Computed Mutations in a 64-Residue Minibinder Against Nucleoid-Associated Protein HOP22_04425

The target is the nucleoid-associated protein HOP22_04425 from Nitrospiraceae; the chain shown may be one domain of it.

Target sequence: MKNPLGNMGNILKQAQAMQTKMAKVQEQASTKTATGTAGGGSVRVTANGAMEIVSIVIDPEVVKSGDVEMVQDLVMVASNDALKRAREVMAEEMKSVTGGMNVPGLL

Starting design: MRISYIEILREVRREGVRIVRRRLRRAADRAPSDEERLALRILDAVVATVYRVLRRNGLGVPDD

Backbone model:
């Protein structure tokens, strides 16, 4: 009678330990931030690792221009940039937690 | 001097996009000057755009 689960038990413990470390990174995601910009820095958006937009700062000259469509376009660009950068911050955090594994923390 | 929208984003998280945008549009309709009306329309546009981006990225939107 073969028991392949004996060898699989050690592999499962290693996978569970990695999943625990990755869950901690995800639980702390809201403490990590990244900033995206548009319009040469006239619009700045900050997102966190939980993919929430937590602040927007706009140059008053842009607001006072009254160009609502330009404001919307700049906010959209900066928001997408911030979310992209927040994803990159989380990816780097995950890579650091996996001890430099060449494969991203897929389990 | 920069204009910060952090407080309106906090309000959206507490009460939802629909409620906050409704209040902003009502306030713009009642604004006593064109300057105040424009400021409120820009604020509403910022909120709408942020949550449109979040929705397009498949992210949760607090909509009460």
């Amino acid at each position: 009678m073969k028991n392949p689960l004996g060898n699989m038990g050690n592999i499962l413990k290693q996978a569970q330990a990695m999943q625990t470390k990755m869950a901690k990174v995800q639980e702390q995601a809201s403490t990590k931030t990244a900033t995206g910009t548009a319009g040469g820095g006239s619009v700045r958006v900050t997102a966190n690792g939980a993919m929430e937009i937590v602040s927007i700062v706009i140059d008053p000259e842009v607001v006072k221009s009254g160009d609502v469509e330009m404001v919307q376009d700049l906010v959209m660009v900066a928001s997408n940039d911030a979310l992209k950068r927040a994803r990159e911050v989380m990816a780097e955090e995950m890579k650091s937690v996996t001890g430099g594994m060449n494969v991203p923390g897929l389990l | 001097m920069r204009i910060s929208y952090i407080e309106i984003l906090r309000e959206v998280r507490r009460e939802g996009v629909r409620i906050v945008r409704r209040r902003l549009r009502r306030a713009a309709d009642r604004a006593p000057s064109d300057e105040e009306r424009l400021a409120l329309r820009i604020l509403d546009a910022v909120v709408a755009t942020v949550y449109r981006v979040l929705r397009r990225n498949g992210l949760g939107v607090p909509d009460d």

Structures and binding effects alike are computed here, not measured, so each effect is a prediction and real binding remains unknown.

The starting design is a small helical protein that opens with a short strand. In the model, its Ile3 and Tyr5 form backbone hydrogen bonds with Ile58 and Ile56 of a target strand. Binder Leu9 lies against target Ile53, Ser55 and Ile56, while Arg13 reaches the backbone of Ile53. The binder's third helix covers the target's helices: Ile42 meets Val63, Ala45 and Thr49 meet Gln72, and Val50, Val53 and Leu54 fill the stretch between Ile53, Met76 and Leu83. Near the end of the chain, Asn57 hydrogen-bonds to Asn80 and Arg87, and Leu59 rests on Met51 and Leu83. Arg2 sits on Val57 but close to Arg44, a like charge. This design is the first parent sequence.

Trial 1. The mutation is Val46→Gln, in the binder's third helix. Val46 makes only light contact with target Ile56, Ile58, Val71 and Val75. Binding of the binder after Val46→Gln is predicted to be much worse than that of the parent sequence, which is kept. The model no longer places the binder with confidence, so no new contacts can be read. A likely reason is that a polar amide suits these four hydrophobic neighbors poorly.

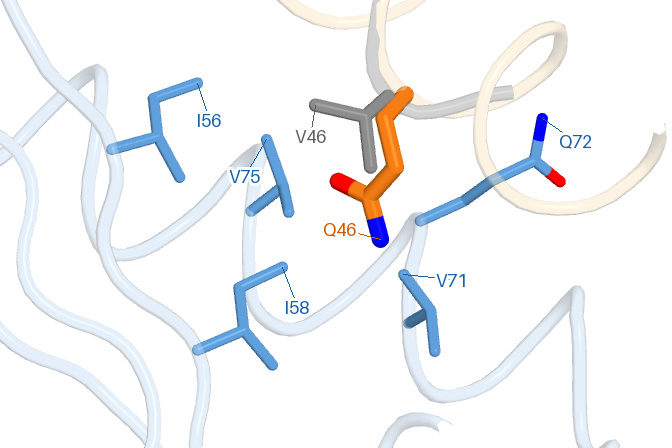
Close-up of Val46→Gln laid onto the earlier design's pose, with the old side chain in gray, the new one in orange and target residues including Ile56, Ile58, Val71 and Val75 in blue. Here and below, any dashes link polar atoms that lie close in one sampled model; some don't hold up in repeat predictions, and the text doesn't count them.

Trial 2. The mutation is Val50→Phe, one helical turn further along. Val50 sits against target Ile53 and Ile56. With Val50→Phe in place, the target is predicted to be engaged far worse than by the parent sequence, which again stands. The modelled pose is too uncertain to show where Phe50 goes. Both side chains are hydrophobic, so size is the more likely problem: the ring may be too bulky for the space valine fills.

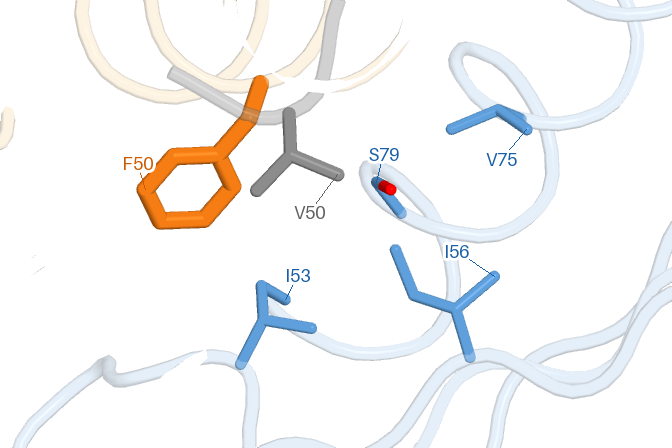
Close-up of Val50→Phe, with target residues Ile53, Ile56, Val75 and Ser79 drawn.

Trial 3. Two mutations are made together, Arg13→Leu/Ala45→Tyr. The side chain of Arg13, in the first helix, hydrogen-bonds to the backbone of target Ile53; Ala45, in the third, lies on target Gln72. Against the parent sequence, Arg13→Leu/Ala45→Tyr is predicted to leave a much poorer binder, and the pair is dropped. No reliable pose emerges. Leucine cannot make arginine's hydrogen bond, and tyrosine is far larger than alanine; either could be responsible, and the pair does not show which.

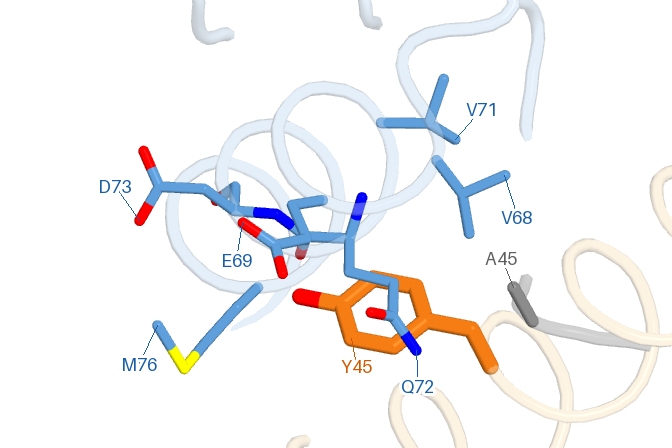
Close-up of Ala45→Tyr laid onto the earlier design's pose, with target residues including Val68, Val71, Gln72 and Met76 drawn.

Trial 4. The mutation is Leu59→Trp, in the loop after the third helix. Leu59 rests on target Met51 and Leu83. Binding to the target under Leu59→Trp is predicted to be severely impaired, and the parent sequence is unchanged. The new side chain cannot be placed with any certainty. Tryptophan is hydrophobic too, so its greater bulk is the likelier cause.

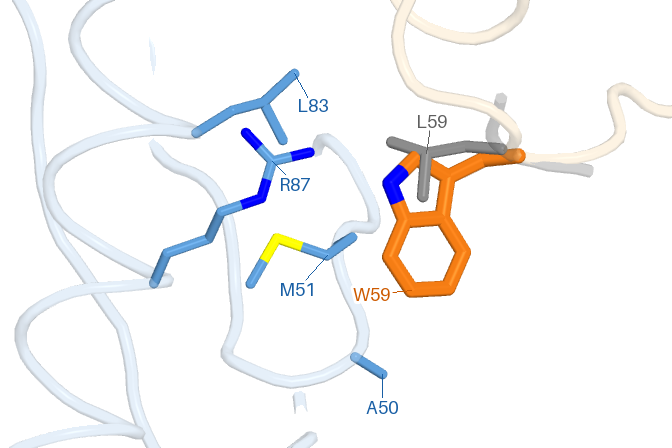
Close-up of Leu59→Trp, with target residues Ala50, Met51, Leu83 and Arg87 drawn.

Trial 5. The mutation is Ile6→Val, early in the first helix. Ile6 has only slight contact with target Val54 and Ile56. With Ile6→Val applied, binding to the target is presumably maintained at about the parent's level, and the mutation is not carried forward. Val6 now lies against target Ser55. The two side chains are alike in character, and the original had little contact to lose, which probably explains the small effect.

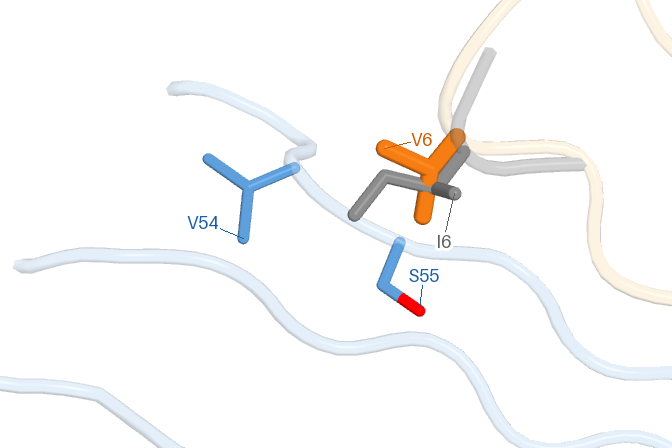
Close-up of Ile6→Val, with target residues Val54 and Ser55 drawn.

Trial 6. The mutations are Tyr5→Leu/Val50→Ile. Tyr5 covers target Ile56 and Ile58 and shares a backbone hydrogen bond with Ile56; Val50 sits against Ile53 and Ile56. Binding of the binder after Tyr5→Leu/Val50→Ile is predicted to be far worse than that of the parent sequence, which is retained. The pose is lost to confident modelling. Leucine gives up the aromatic ring at position 5 and isoleucine adds bulk at position 50, but the share of each is unresolved.

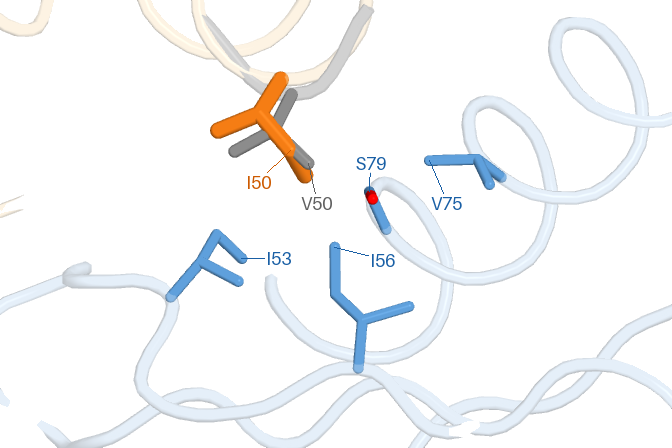
Close-up of Val50→Ile, with target residues Ile53, Ile56, Val75 and Ser79 drawn.

Trial 7. The mutations are Arg2→Met/Leu54→Asp. Arg2, in the strand, touches target Val57 near the like-charged Arg44; Leu54, in the third helix, lies on Ile53 and Leu83. With Arg2→Met/Leu54→Asp in place, the target is predicted to be engaged much worse than by the parent sequence, and neither mutation is kept. No dependable contacts remain to compare. A charged aspartate facing Ile53 and Leu83 is a plausible cause, though the paired change at Arg2 leaves this unproven.

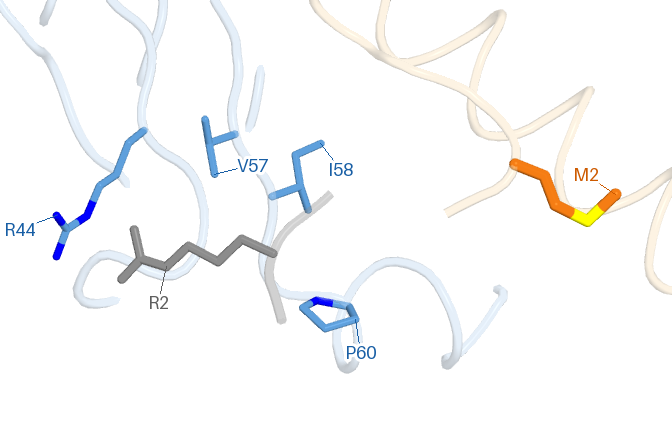
Close-up of Arg2→Met laid onto the earlier design's pose, with target residues Arg44, Val57, Ile58 and Pro60 drawn.

Trial 8. The mutations are Ile3→Trp/Arg13→Val. Ile3 shares a backbone hydrogen bond with target Ile58 and lies on Pro60 and Val63; the side chain of Arg13 hydrogen-bonds to the backbone of Ile53. Against the parent sequence, Ile3→Trp/Arg13→Val is predicted to leave a far poorer binder, so the parent sequence persists. The binder cannot be positioned with confidence. Valine cannot replace arginine's hydrogen bond and tryptophan is much bulkier than isoleucine, but the two effects cannot be separated.

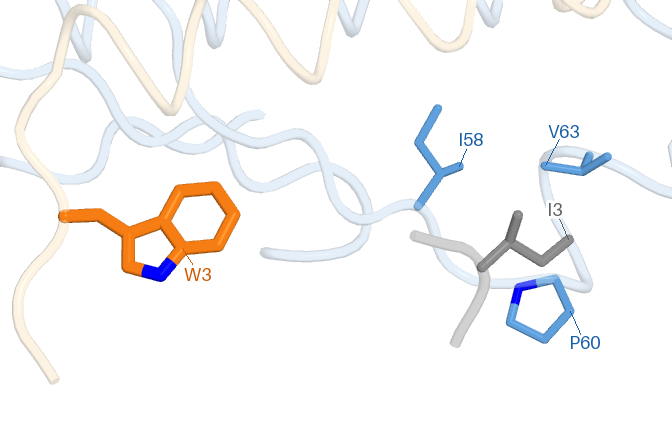
Close-up of Ile3→Trp laid onto the earlier design's pose, with target residues Ile58, Pro60 and Val63 drawn.

Trial 9. The mutations are Ser4→Asp/Ile6→Arg, where the strand leads into the first helix. Ser4 is in slight contact with target Ile56 and Val57, and Ile6 with Val54 and Ile56. Binding to the target under Ser4→Asp/Ile6→Arg is predicted to be improved, and both mutations enter the parent sequence. Asp4 now rests on Val57 and Arg6 on Ser55, while the unchanged Arg2 forms a salt bridge with target Asp59. That attraction between opposite charges may contribute, but the gain belongs to the pair.

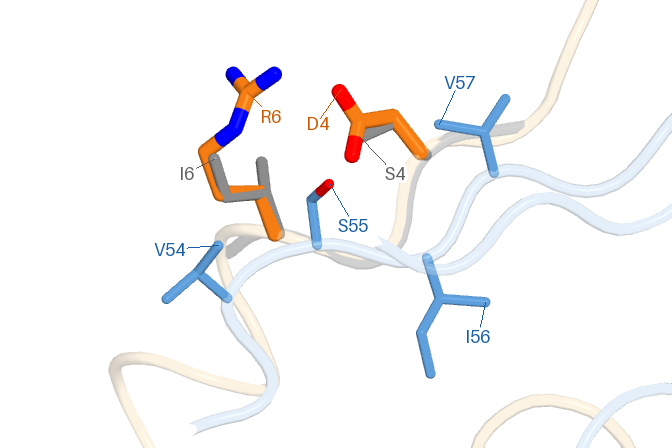
Close-up of Ser4→Asp/Ile6→Arg, with target residues Val54, Ser55, Ile56 and Val57 drawn.

Trial 10. The mutations are Ala45→Val/Val46→Thr, neighbors in the third helix. Ala45 lies on target Gln72, and Val46 lightly touches Ile56, Ile58, Val71 and Val75. With Ala45→Val/Val46→Thr applied, binding to the target is presumably much reduced, and the parent sequence is untouched. The model settles on no trustworthy pose. Threonine brings polarity to a hydrophobic patch, a possible cause, though the added size at position 45 may matter as well.

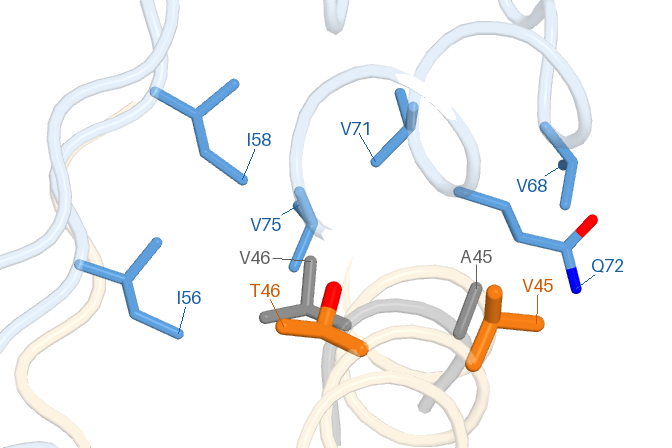
Close-up of Ala45→Val/Val46→Thr, with target residues including Ile56, Ile58, Val71, Gln72 and Val75 drawn.

Trial 11. The mutation is Thr49→Phe. In the current parent, Thr49 hydrogen-bonds to target Gln72 and also lies against Val75 and Met76. Binding of the binder after Thr49→Phe is predicted to be far worse than that of the parent sequence, which stays in place. The contacts of Phe49 cannot be read with confidence. Phenylalanine is larger and its side chain cannot form a conventional hydrogen bond to Gln72, so it probably suits this mixed surface less well.

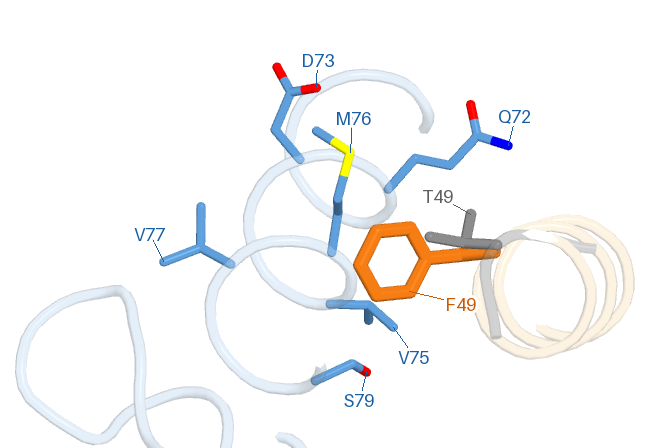
Close-up of Thr49→Phe laid onto the earlier design's pose, with target residues including Gln72, Val75, Met76 and Ser79 drawn.

Trial 12. The mutations are Asp4→Glu/Leu9→Met. Asp4 rests on target Val57, and Leu9 on Ile53, Ser55 and Ile56. With Asp4→Glu/Leu9→Met in place, the target is predicted to be engaged far worse than by the parent sequence, and the pair is discarded. The pose becomes unreliable. Glutamate keeps the charge and methionine the hydrophobic character, so the contacts do not explain so large a loss.

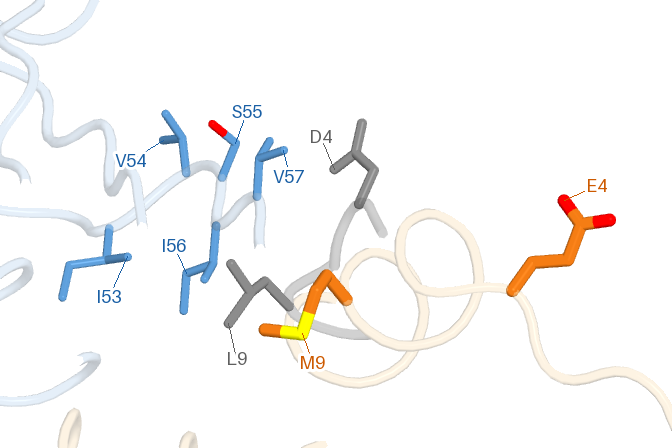
Close-up of Asp4→Glu/Leu9→Met laid onto the earlier design's pose, with target residues Ile53, Val54, Ser55, Ile56 and Val57 drawn.

Trial 13. The mutation is Leu9→Val, in the first helix. Leu9 covers target Ile53, Ser55 and Ile56. Against the parent sequence, Leu9→Val is predicted to leave a better binder, and it becomes part of the parent. Val9 itself keeps only a light touch on Ile53. The strand changes partners: Met1 now shares a backbone hydrogen bond with target Ile58 and lies on Val63, while Ile3 pairs with Ile56 instead of Ile58. The Arg2 salt bridge with Asp59 and the contact of Ile3 with Pro60 disappear. The new strand pairing may outweigh these losses, but the contacts do not show why valine brings it about.

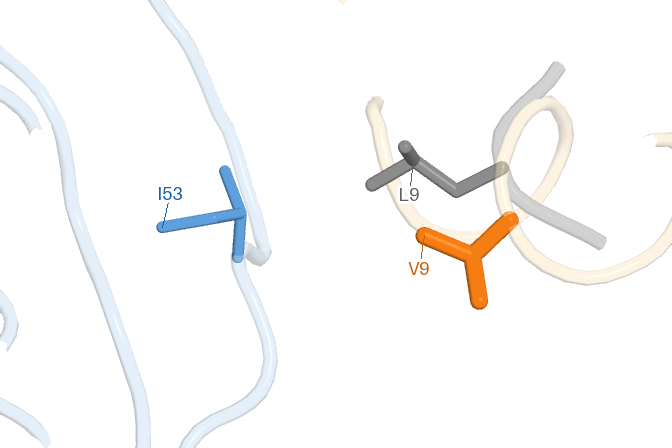
Close-up of Leu9→Val, with the old binder laid onto the new pose and target residue Ile53 drawn.

Trial 14. The mutations are Asp4→Asn/Ala45→Leu. Asp4 now has only a faint contact with target Val54, and Ala45 lies on Gln72. Binding to the target under Asp4→Asn/Ala45→Leu is predicted to be heavily impaired, and the parent sequence holds. No confident placement survives. Asparagine removes a negative charge and leucine adds bulk beside Gln72; the result does not tell them apart.

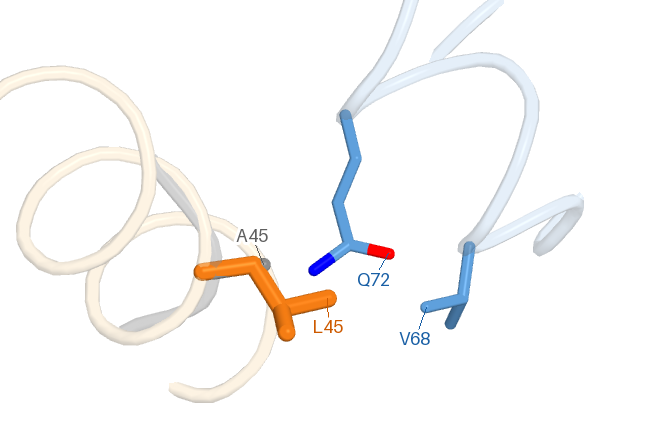
Close-up of Ala45→Leu, with target residues Val68 and Gln72 drawn.

Trial 15. The mutation is Tyr5→Phe. Tyr5 covers target Ile53, Val54 and Ile56 and shares a backbone hydrogen bond with Val54. With Tyr5→Phe applied, binding to the target is presumably maintained, roughly equal to the parent's, and the parent keeps its tyrosine. Phe5 preserves all these contacts, although the backbone hydrogen bond between Arg6 and Val54 is lost. The aromatic ring seems to be what matters here, with the hydroxyl adding little.

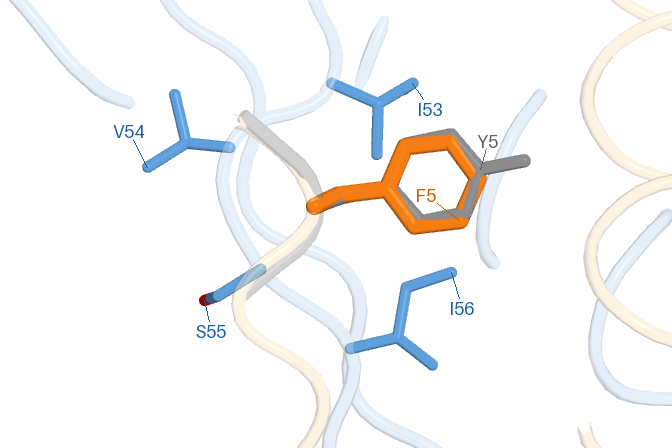
Close-up of Tyr5→Phe, with target residues Ile53, Val54, Ser55 and Ile56 drawn.

Trial 16. The mutation is Val61→Ile, in the loop near the end of the chain. Val61 has no lasting contact with the target. Binding of the binder after Val61→Ile is predicted to be about on par with that of the parent sequence, which is left as it is. Ile61 has no steady contact either, which probably accounts for the lack of effect.

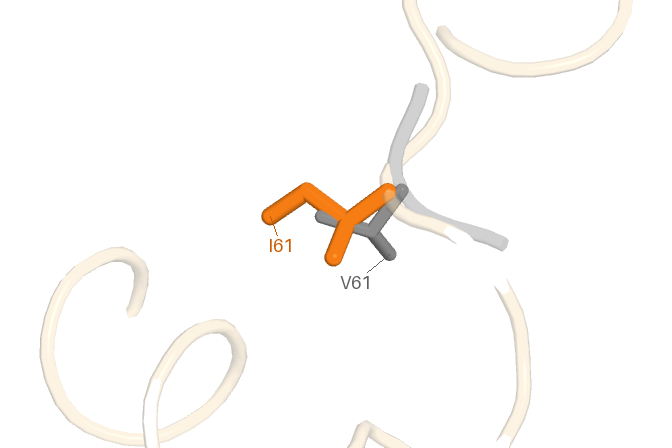
Close-up of Val61→Ile, with no target residue close enough to be drawn.

Trial 17. The mutation is Val12→Ala, in the first helix. Val12 makes no steady contact with the target. With Val12→Ala in place, the target is predicted to be engaged far worse than by the parent sequence, and valine stays. The pose is no longer dependable. Target contacts do not explain this; the smaller side chain may weaken the binder's own hydrophobic packing.

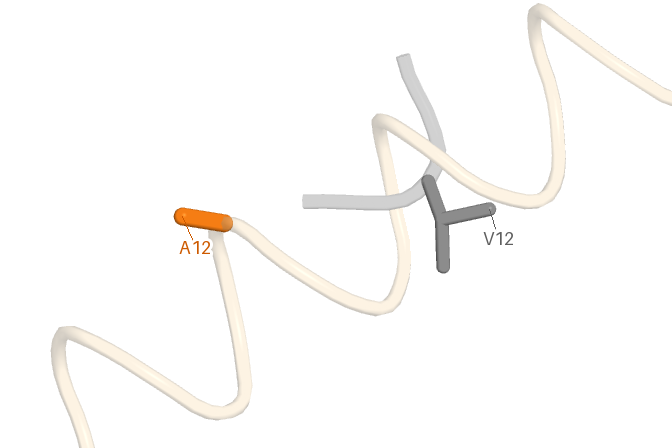
Close-up of Val12→Ala laid onto the earlier design's pose, with no target residue close enough to be drawn.

Trial 18. The mutations are Tyr5→Phe/Val9→Gln. Tyr5 covers target Ile53, Val54 and Ile56 and pairs with the backbone of Val54; Val9 lightly touches Ile53. Against the parent sequence, Tyr5→Phe/Val9→Gln is predicted to leave the binder essentially unchanged, and the pair is not adopted. Phe5 repeats tyrosine's contacts, and Gln9 grazes Glu52 and Ile53. The backbone of Ala45 gains a hydrogen bond to Gln72, while Arg6 loses its backbone bond with Val54. With so little contact at position 9, the change in polarity probably matters little.

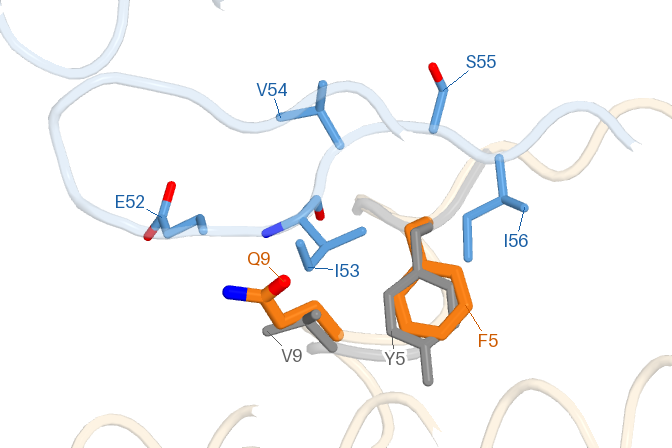
Close-up of Tyr5→Phe/Val9→Gln, with target residues Glu52, Ile53, Val54, Ser55 and Ile56 drawn.

The best design overall is the parent left by trial 13, which carries Ser4→Asp/Ile6→Arg and Leu9→Val. It is predicted to bind far better than the starting design, and its modelled interface is confident.

Final design: MRIDYREIVREVRREGVRIVRRRLRRAADRAPSDEERLALRILDAVVATVYRVLRRNGLGVPDD

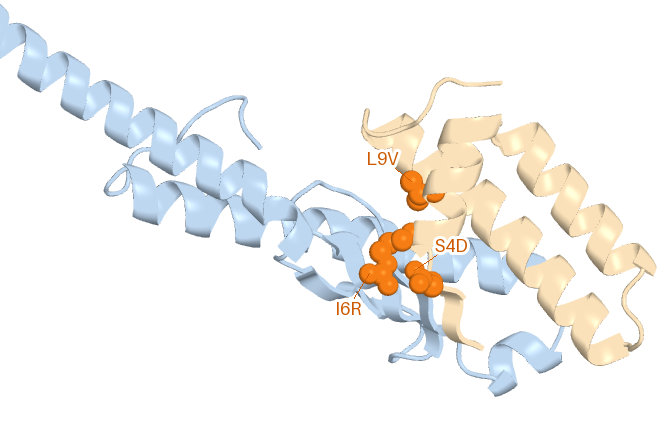
The whole final complex, with the target in pale blue, the binder in pale orange and the side chains that differ from the start as orange spheres.

The predictions favor a binder that pairs its first strand with the target strand around Val54 to Ile58 and lays its third helix across the target's helices. In the final model, Met1 and Ile3 carry the strand pairing. Position 5 favors an aromatic residue, with tyrosine and phenylalanine about equal. Position 6 tolerates valine in place of isoleucine, and arginine is accepted alongside Asp4. Position 9 does well with valine and appears to tolerate glutamine, while its leucine was less favorable. Arg13, which forms a salt bridge with target Glu52 in the final model, is best kept: both hydrophobic replacements accompany large losses, though always with a second mutation.

On the third helix, the predictions favor a small alanine at 45, where every larger residue fails, but only in pairs. They also favor hydrophobic valine at 46, threonine at 49 beside Gln72, and valine rather than phenylalanine at 50. Leucine suits position 59 better than tryptophan, and probably position 54 better than aspartate. Asn57 holds Asn80 and Arg87 in the model but was never varied. What to avoid, then, is added bulk along this helix and polarity at position 46. Contact alone is not a full guide: Val12 touches nothing on the target, yet trimming it is predicted to be very costly.